# Fitting a nanobody to a Sel1 repeat protein

The site on this Sel1 repeat family protein from Jiella poses a problem of mixed chemistry. Its helices expose greasy methionine, leucine and tyrosine side chains among aspartates and arginines, so a binder has to cover nonpolar surface while accommodating charges of both signs. Nothing here was measured in a laboratory: the structures and the effects on binding are all computational predictions.

The target sequence: MDIQGFLASVENGGAYVEADLLVDLGMRAALGRDGGVDLVSAHMYFNLADRKGAAGAAVYRQDVAQQMTRAEIVQALKAARHWLSLH

The starting nanobody: EVQLVESGGGLVEAGGSLRLSCVASGLAKLLQTLAWFRQVPGQEREFVSHIKRNSGSTYYADSVKGRFTISRDNAKNAMYLQMNELKPDDTAVYYCAASYKVGGIMTRPSDYDFWGQGTQVTVSS

Computed backbone of the complex, before any changes:
Amino acid sequence: MDIQGFLASVENGGAYVEADLLVDLGMRAALGRDGGVDLVSAHMYFNLADRKGAAGAAVYRQDVAQQMTRAEIVQALKAARHWLSLH
Amino acid sequence: EVQLVESGGGLVEAGGSLRLSCVASGLAKLLQTLAWFRQVPGQEREFVSHIKRNSGSTYYADSVKGRFTISRDNAKNAMYLQMNELKPDDTAVYYCAASYKVGGIMTRPSDYDFWGQGTQVTVSS
Repeated sequence: MDIQGFLASVENGGAYVEADLLVDLGMRAALGRDGGVDLVSAHMYFNLADRKGAAGAAVYRQDVAQQMTRAEIVQALKAARHWLSLH
Repeated sequence: EVQLVESGGGLVEAGGSLRLSCVASGLAKLLQTLAWFRQVPGQEREFVSHIKRNSGSTYYADSVKGRFTISRDNAKNAMYLQMNELKPDDTAVYYCAASYKVGGIMTRPSDYDFWGQGTQVTVSS
């Protein structure tokens, strides 16, 4: 899902719908569906999904974090904060 | 990284039972659908059964329904296939498969992203 799909999900009304799309983005990033594994992005997406109430997102974030260095986790937390400042 | 490791295959007499295990490691909690497939040399991989991580919903190919039971232990990141009343036609390499997808029919090999190495099940007459 791209930015336009994400924004359309928000307009169609629901934190629930948006949260599910964020989970999908996290899964795609964690599993390398978009050109390689990107755990920093995966952690960010699961963090954002969890904040919006997606069931399971906290578990997914924690699972991804166990495969990450401390520096990568810090980077992911900064990315999530930056994303929130833009939206 | 996800890895799937099968175990429990072997040689068994017709009418007997075997229990297959599949243990997932790495990003195992991201896996939403786990499945068993089987393959006879020269044939395509055949769907056997799948189980959903969260709902626990199961689905079986008609050829094994009532004889095979799929189950899952989410705490151990493990999936099991209890195979009862085994027949010579059940002889195959059995593969564990996994996908991050929740929805869909999920009965085709193309629906699954990760695969184990396979474990041989041989049923003698």

Residues are numbered sequentially along each chain, without an antibody numbering scheme. At the start, the binder's CDR1 loop rests L27 and L30 against the target's helices, while Y100, D113 and F114 in CDR3 gather around target L31 and R33. Each variant is made from, and compared with, the best design so far, called the working design. Swaps always refer to the binder.

1. With G26S, L27P and L30Q in CDR1, predicted affinity falls sharply. Binder L27 lies against target A30, D63, V64 and Q67, and binder L30 against target M27, F46, Y60, D63 and V64, but the variant cannot be placed reliably. Proline restricts the backbone and glutamine brings a polar amide to a largely greasy patch. Either could be responsible, and G26S cannot be excluded.

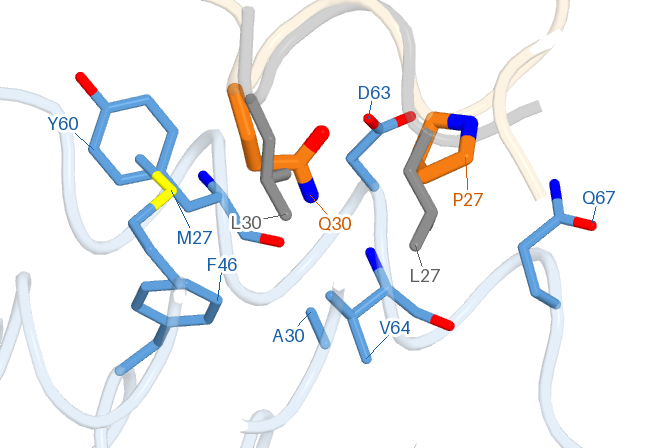
L30Q and L27P overlaid on the earlier pose near target M27, Y60 and V64, with old side chains gray, new ones orange and target residues blue. These views use one predicted model apiece and draw its polar contacts as dashes; the text counts only contacts that most of the models share.

2. The CDR1 pair L27M and T33V is predicted to improve binding. Methionine meets the same four target residues as leucine, perhaps fitting them better with its flexible chain, while position 33 makes no lasting contact before or after. Elsewhere, binder V2 gains a backbone hydrogen bond and side-chain contact with target L31, and binder K29 leaves target V59 and D63 for a hydrogen bond to Q66. The credit cannot be divided, and both swaps enter the working design.

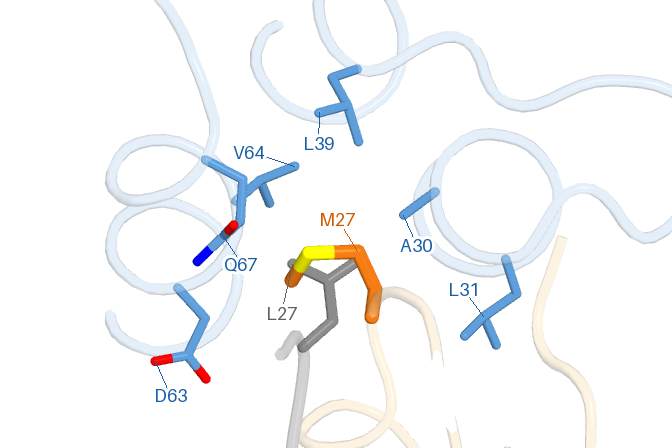
L27M beside target A30, D63, V64 and Q67.

3. D113L, in CDR3, is predicted to be neutral. The aspartate forms a salt bridge with target R33, whereas leucine only grazes that arginine. The bridge seems to contribute little here, perhaps because water competes for both charges. The working design keeps D113.

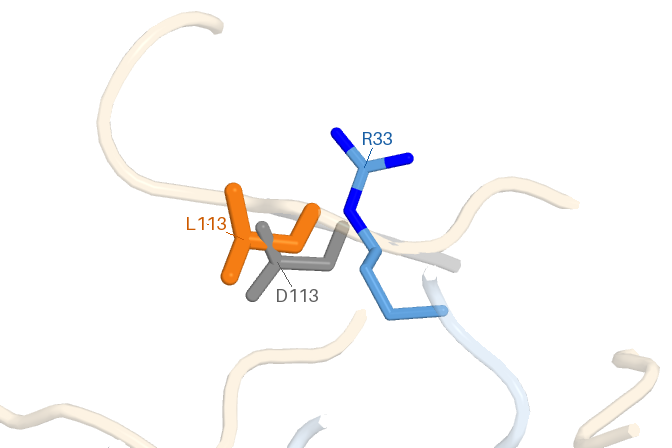
D113L next to target R33.

4. L30A alone is predicted to be strongly deleterious. In the working design this leucine nestles among target M27, L31, F46 and Y60, and with alanine no dependable binding mode emerges. A methyl group probably leaves too much of that hydrophobic patch unfilled.

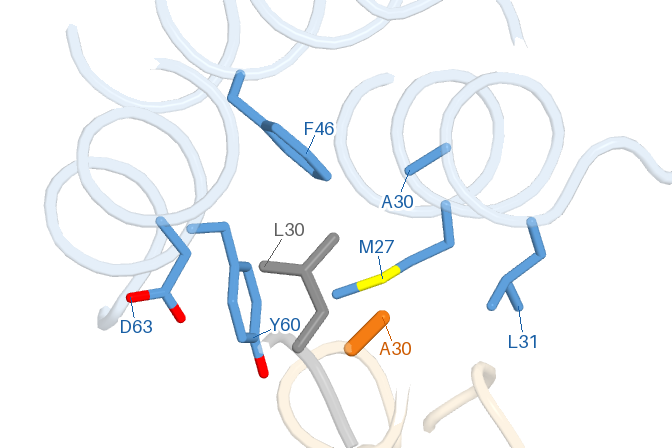
L30A among target M27, L31, F46 and Y60.

5. The variant carrying A28V and Y100W is inferior by the score. Position 28 stays clear of the target. Tryptophan preserves the tyrosine's hydrogen bond to target D24 and its contacts with M27 and L31, and also reaches R28 and R33. However, binder K29 loses its hydrogen bond to target Q66, and binder K101 its salt bridge to D24. Those losses may outweigh the broader coverage.

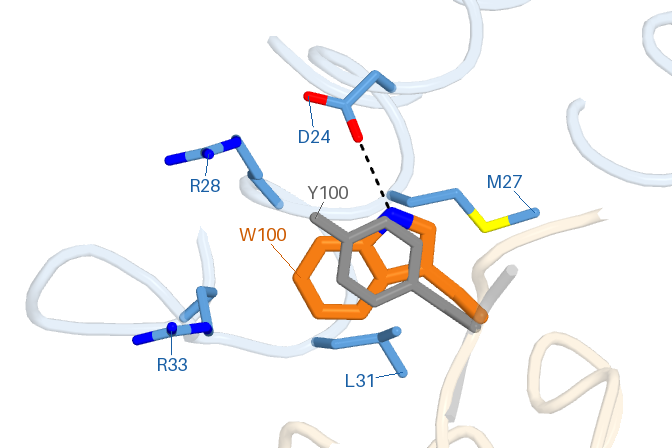
Y100W with target D24, M27, R28, L31 and R33.

6. Combining Q32E, Y100R and F114L is predicted to impair binding severely, and leaves the complex without a trustworthy model. Binder Q32 only skims target M27 and Y60, but Y100 and F114 both cover target L31. Removing two aromatic rings there, while placing a positive charge near the target's arginines, is a plausible cause.

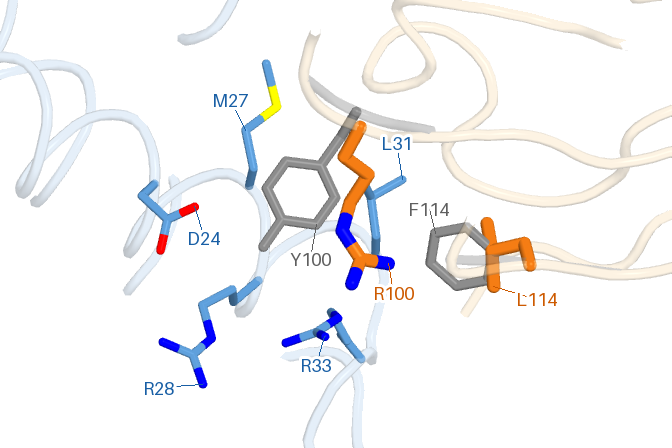
Y100R and F114L superimposed on the earlier pose near target D24, L31 and R33.

7. Predicted affinity falls with R53T, S55D and Y100W. Neither CDR2 position holds a contact with the target, before or after. This time the tryptophan touches only target M27 and L31, giving up the tyrosine's hydrogen bond to D24. That loss could explain the decline, though indirect effects from CDR2 remain possible.

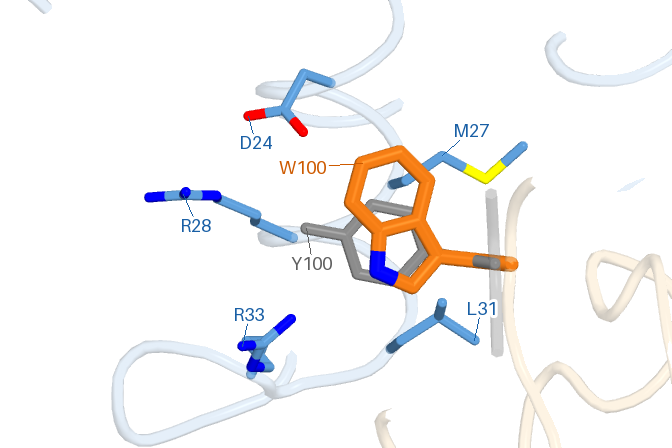
Y100W near target D24, M27 and L31.

8. L31P, Y100H and K101R together are far inferior by the score. The replaced binder residues all have partners: L31 touches the target's own L31, Y100 spans target D24, M27 and L31, and K101 pairs with D24. The variant's placement is too uncertain to show what survives. Proline may distort CDR1, and histidine offers a smaller, more polar ring, but no swap is isolated.

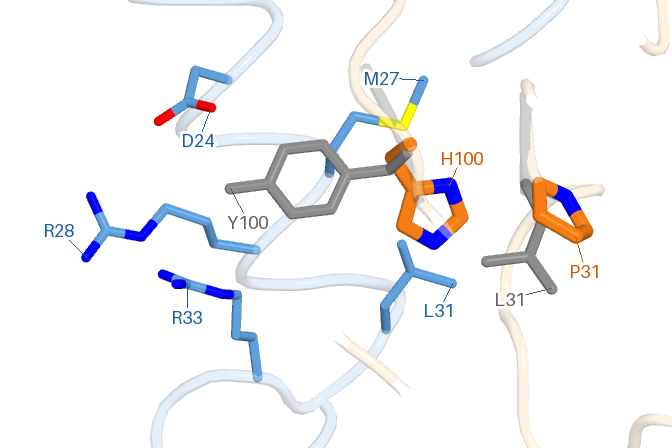
Y100H and L31P laid over the earlier pose near target D24, M27 and L31.

9. With Q32K and R53T, predicted affinity is essentially unchanged. Where glutamine makes only glancing contact, lysine lies against target Y60 and hydrogen bonds to it. Position 53 remains uninvolved, and binder K29 loses its bond to target Q66. One polar contact may simply offset another, and neither swap is adopted.

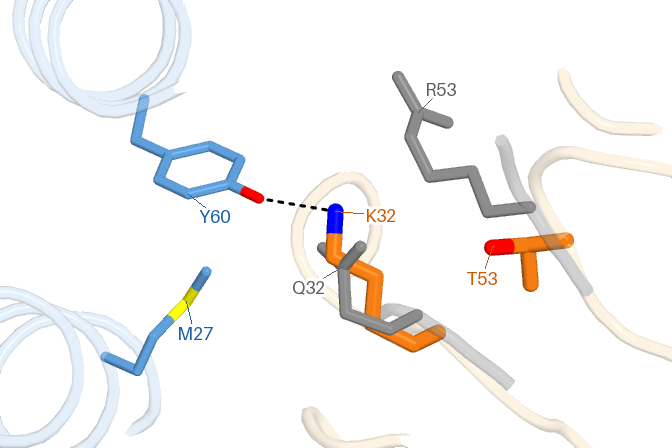
Q32K and R53T, with target M27 and Y60.

10. Three adjacent swaps, K29S, L30R and L31P, are predicted to be highly deleterious. They replace the stretch of CDR1 that bonds to target Q66 and covers target M27, L31, F46 and Y60, and no convincing complex results. Arginine would be costly to bury in that patch, although the other two swaps may share the blame.

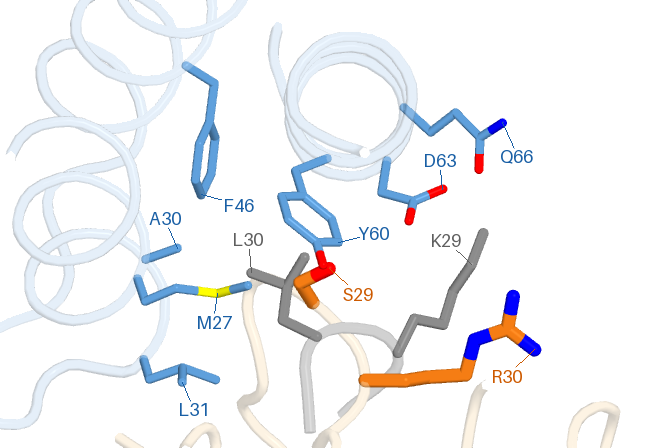
L30R and K29S overlaid on the earlier pose near target M27, F46, Y60 and Q66.

11. L30M by itself makes predicted affinity fall steeply. The leucine's contacts with target M27, L31, F46 and Y60 give way to an unresolved binding mode. Methionine is hydrophobic and similar in size, so greasiness is apparently not enough. The patch seems to need leucine's branched shape.

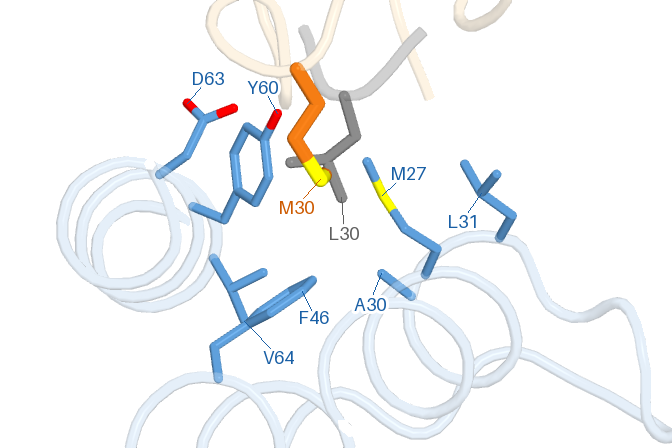
L30M surrounded by target M27, L31, F46 and Y60.

12. K29H with L30Y is predicted to impair binding greatly. Tyrosine keeps target M27 and Y60 and hydrogen bonds to D63, but loses L31 and F46. Histidine trades the bond to target Q66 for a backbone-mediated one with Y60. The whole nanobody shifts: binder V2 releases target L31, while binder Q32, K52 and N54 find polar partners in target Y60, D20 and A55. The larger ring may not fit the leucine's place, and the new bonds do not appear to compensate.

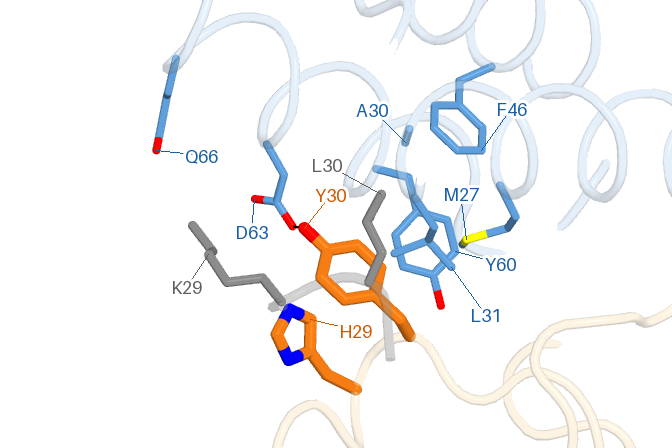
L30Y and K29H near target M27, Y60, D63 and Q66.

13. The combination K29P, L30Y and K101Y is also far inferior by the score. It removes the lysines that bond to target Q66 and D24, along with the leucine between them in the interface, and its orientation cannot be established. The result fits a poor tolerance for tyrosine at position 30 without proving it.

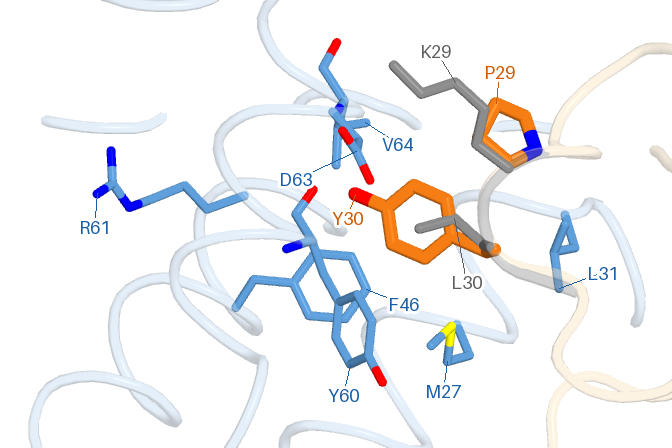
L30Y and K29P superimposed on the earlier pose near target M27, F46, Y60 and D63.

14. Predicted affinity falls a long way with Y100M and F114M, and no credible arrangement is found. Both original rings contact target L31, and the tyrosine also hydrogen bonds to D24. Methionines keep the nonpolar character but supply neither a flat face nor a hydrogen bond donor, which suggests that at least one of these rings matters.

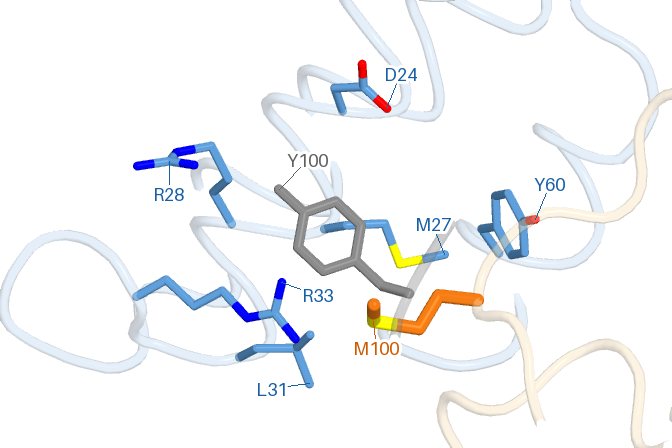
Y100M near target D24, M27 and L31.

15. Q32K, S99T and Y100W together are predicted to be beneficial. Lysine hydrogen bonds to target Y60, and position 99 stays out of contact. Tryptophan retains the bond to target D24 and spreads across D24, M27, R28, L31 and R33, a good match for an indole that can both donate a hydrogen bond and lie against arginines. Binder K29 gains contact with target D63, though binder K101 loses its salt bridge and now sits near the like-charged target R28. Since Y100W appears in two inferior variants and Q32K in a neutral one, the gain may depend on the combination or on S99T. All three join the working design.

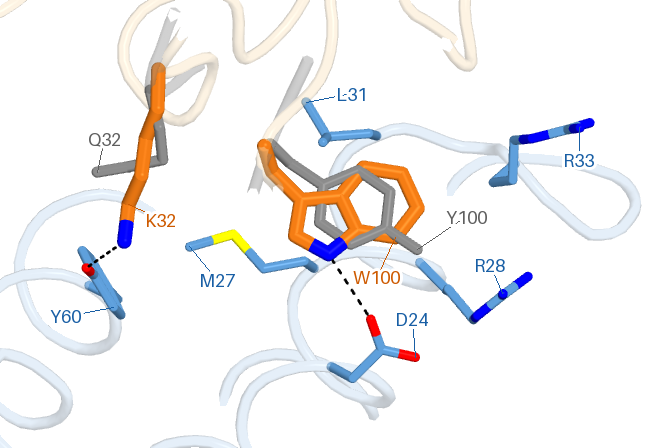
Y100W and Q32K with target D24, M27, R28, L31, R33 and Y60.

16. L30Q paired with D113N is predicted to be severely deleterious. The swaps remove the leucine lying against target M27, L31 and Y60 and the charge paired with R33, and the variant has no well-defined position on the target. Given variants 3 and 4, the polar residue at position 30 is the likelier culprit.

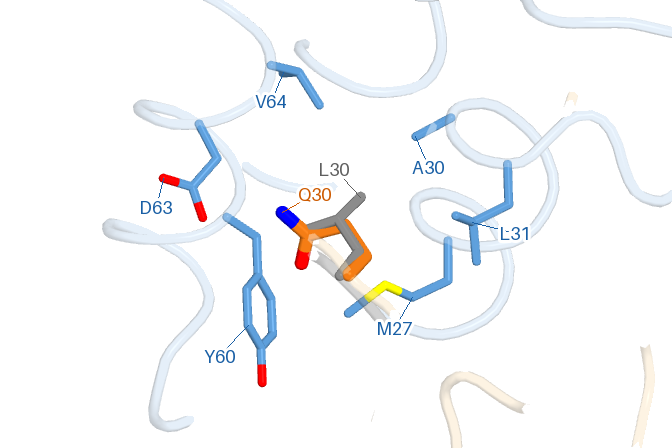
L30Q laid over the earlier pose near target M27, L31 and Y60.

17. D113G with F114Y is predicted to impair binding. Glycine gives up both the contact and the salt bridge with target R33, while tyrosine touches target L31 and R33 just as phenylalanine does. Binder W100 also loses its bond to target D24 and its contacts with both arginines. A looser CDR3 may be unsettling the tryptophan, though either swap could cause that.

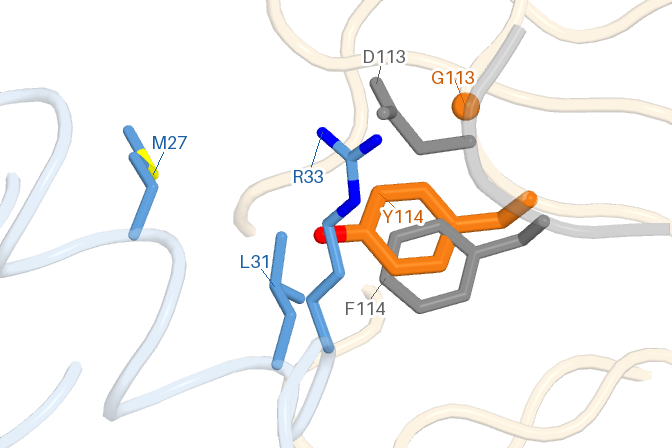
F114Y and D113G near target L31 and R33.

18. With the single swap K101R, predicted affinity rises. The lysine sits close to the positive target R28, whereas the arginine makes no persistent target contact. Both are positive, so any relief of repulsion presumably comes from where the side chain settles. The working design takes on R101.

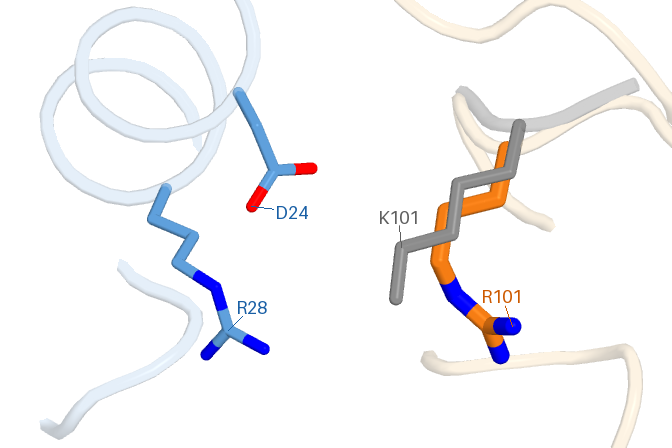
K101R with target D24 and R28.

19. Restoring two starting residues through M27L and W100Y is far inferior by the score. Leucine keeps target V64 and Q67 but loses A30 and D63. Tyrosine hydrogen bonds to target D24 and R33, yet covers less surface and no longer reaches R28. Binder E1 and L31 also lose their contacts with target G32 and L31. The larger residues seem to suit this version of the design, though their shares cannot be separated.

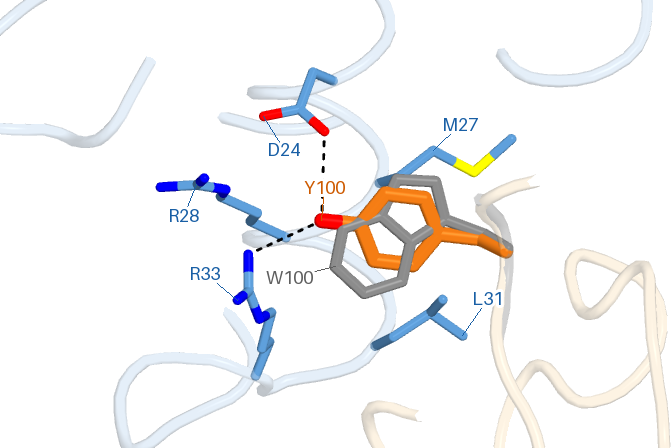
W100Y among target D24, M27, R28, L31 and R33.

The best design overall is variant 18, which carries L27M, Q32K, T33V, S99T, Y100W and K101R. It is far superior to the start by the score, although its modelled interface is only moderately certain.

Its sequence: EVQLVESGGGLVEAGGSLRLSCVASGMAKLLKVLAWFRQVPGQEREFVSHIKRNSGSTYYADSVKGRFTISRDNAKNAMYLQMNELKPDDTAVYYCAATWRVGGIMTRPSDYDFWGQGTQVTVSS

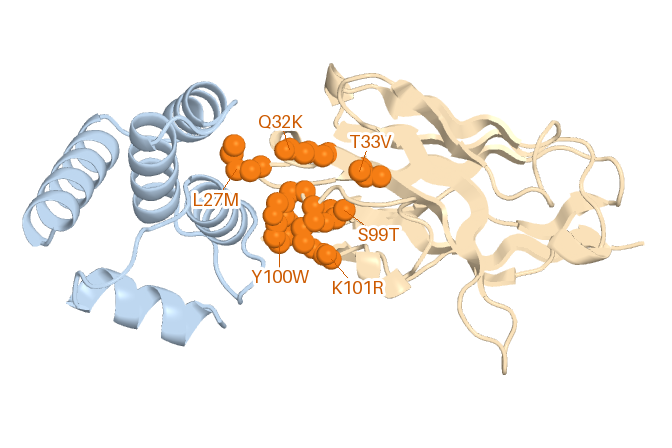
The final complex, with the target pale blue, the binder pale orange and side chains that differ from the start as orange spheres.

The predictions favor a hydrophobic center built on binder L30, set against target M27, L31 and Y60. Every variant that replaces this leucine fares much worse, and single swaps show that even alanine and methionine are poor substitutes. Around it, the preferred design has methionine at position 27 against target A30, D63, V64 and Q67, with binder V2, L31 and F114 helping to cover target L31. Position 100 appears to want a large aromatic that donates a hydrogen bond to target D24, with tryptophan favored only in the company of the other retained swaps.

At the polar rim, binder K29 bonds to target D63 and Q66, K32 bonds to Y60, and D113 pairs with R33, although that last bridge looks dispensable on the evidence of variant 3. In the final setting, arginine is preferred to lysine at position 101, probably because it keeps clear of target R28. The predictions argue against altering L30, stripping both aromatic rings from positions 100 and 114, or trading the hydrophobic center for scattered polar bonds. Prolines in CDR1 also look risky, though none is tested alone.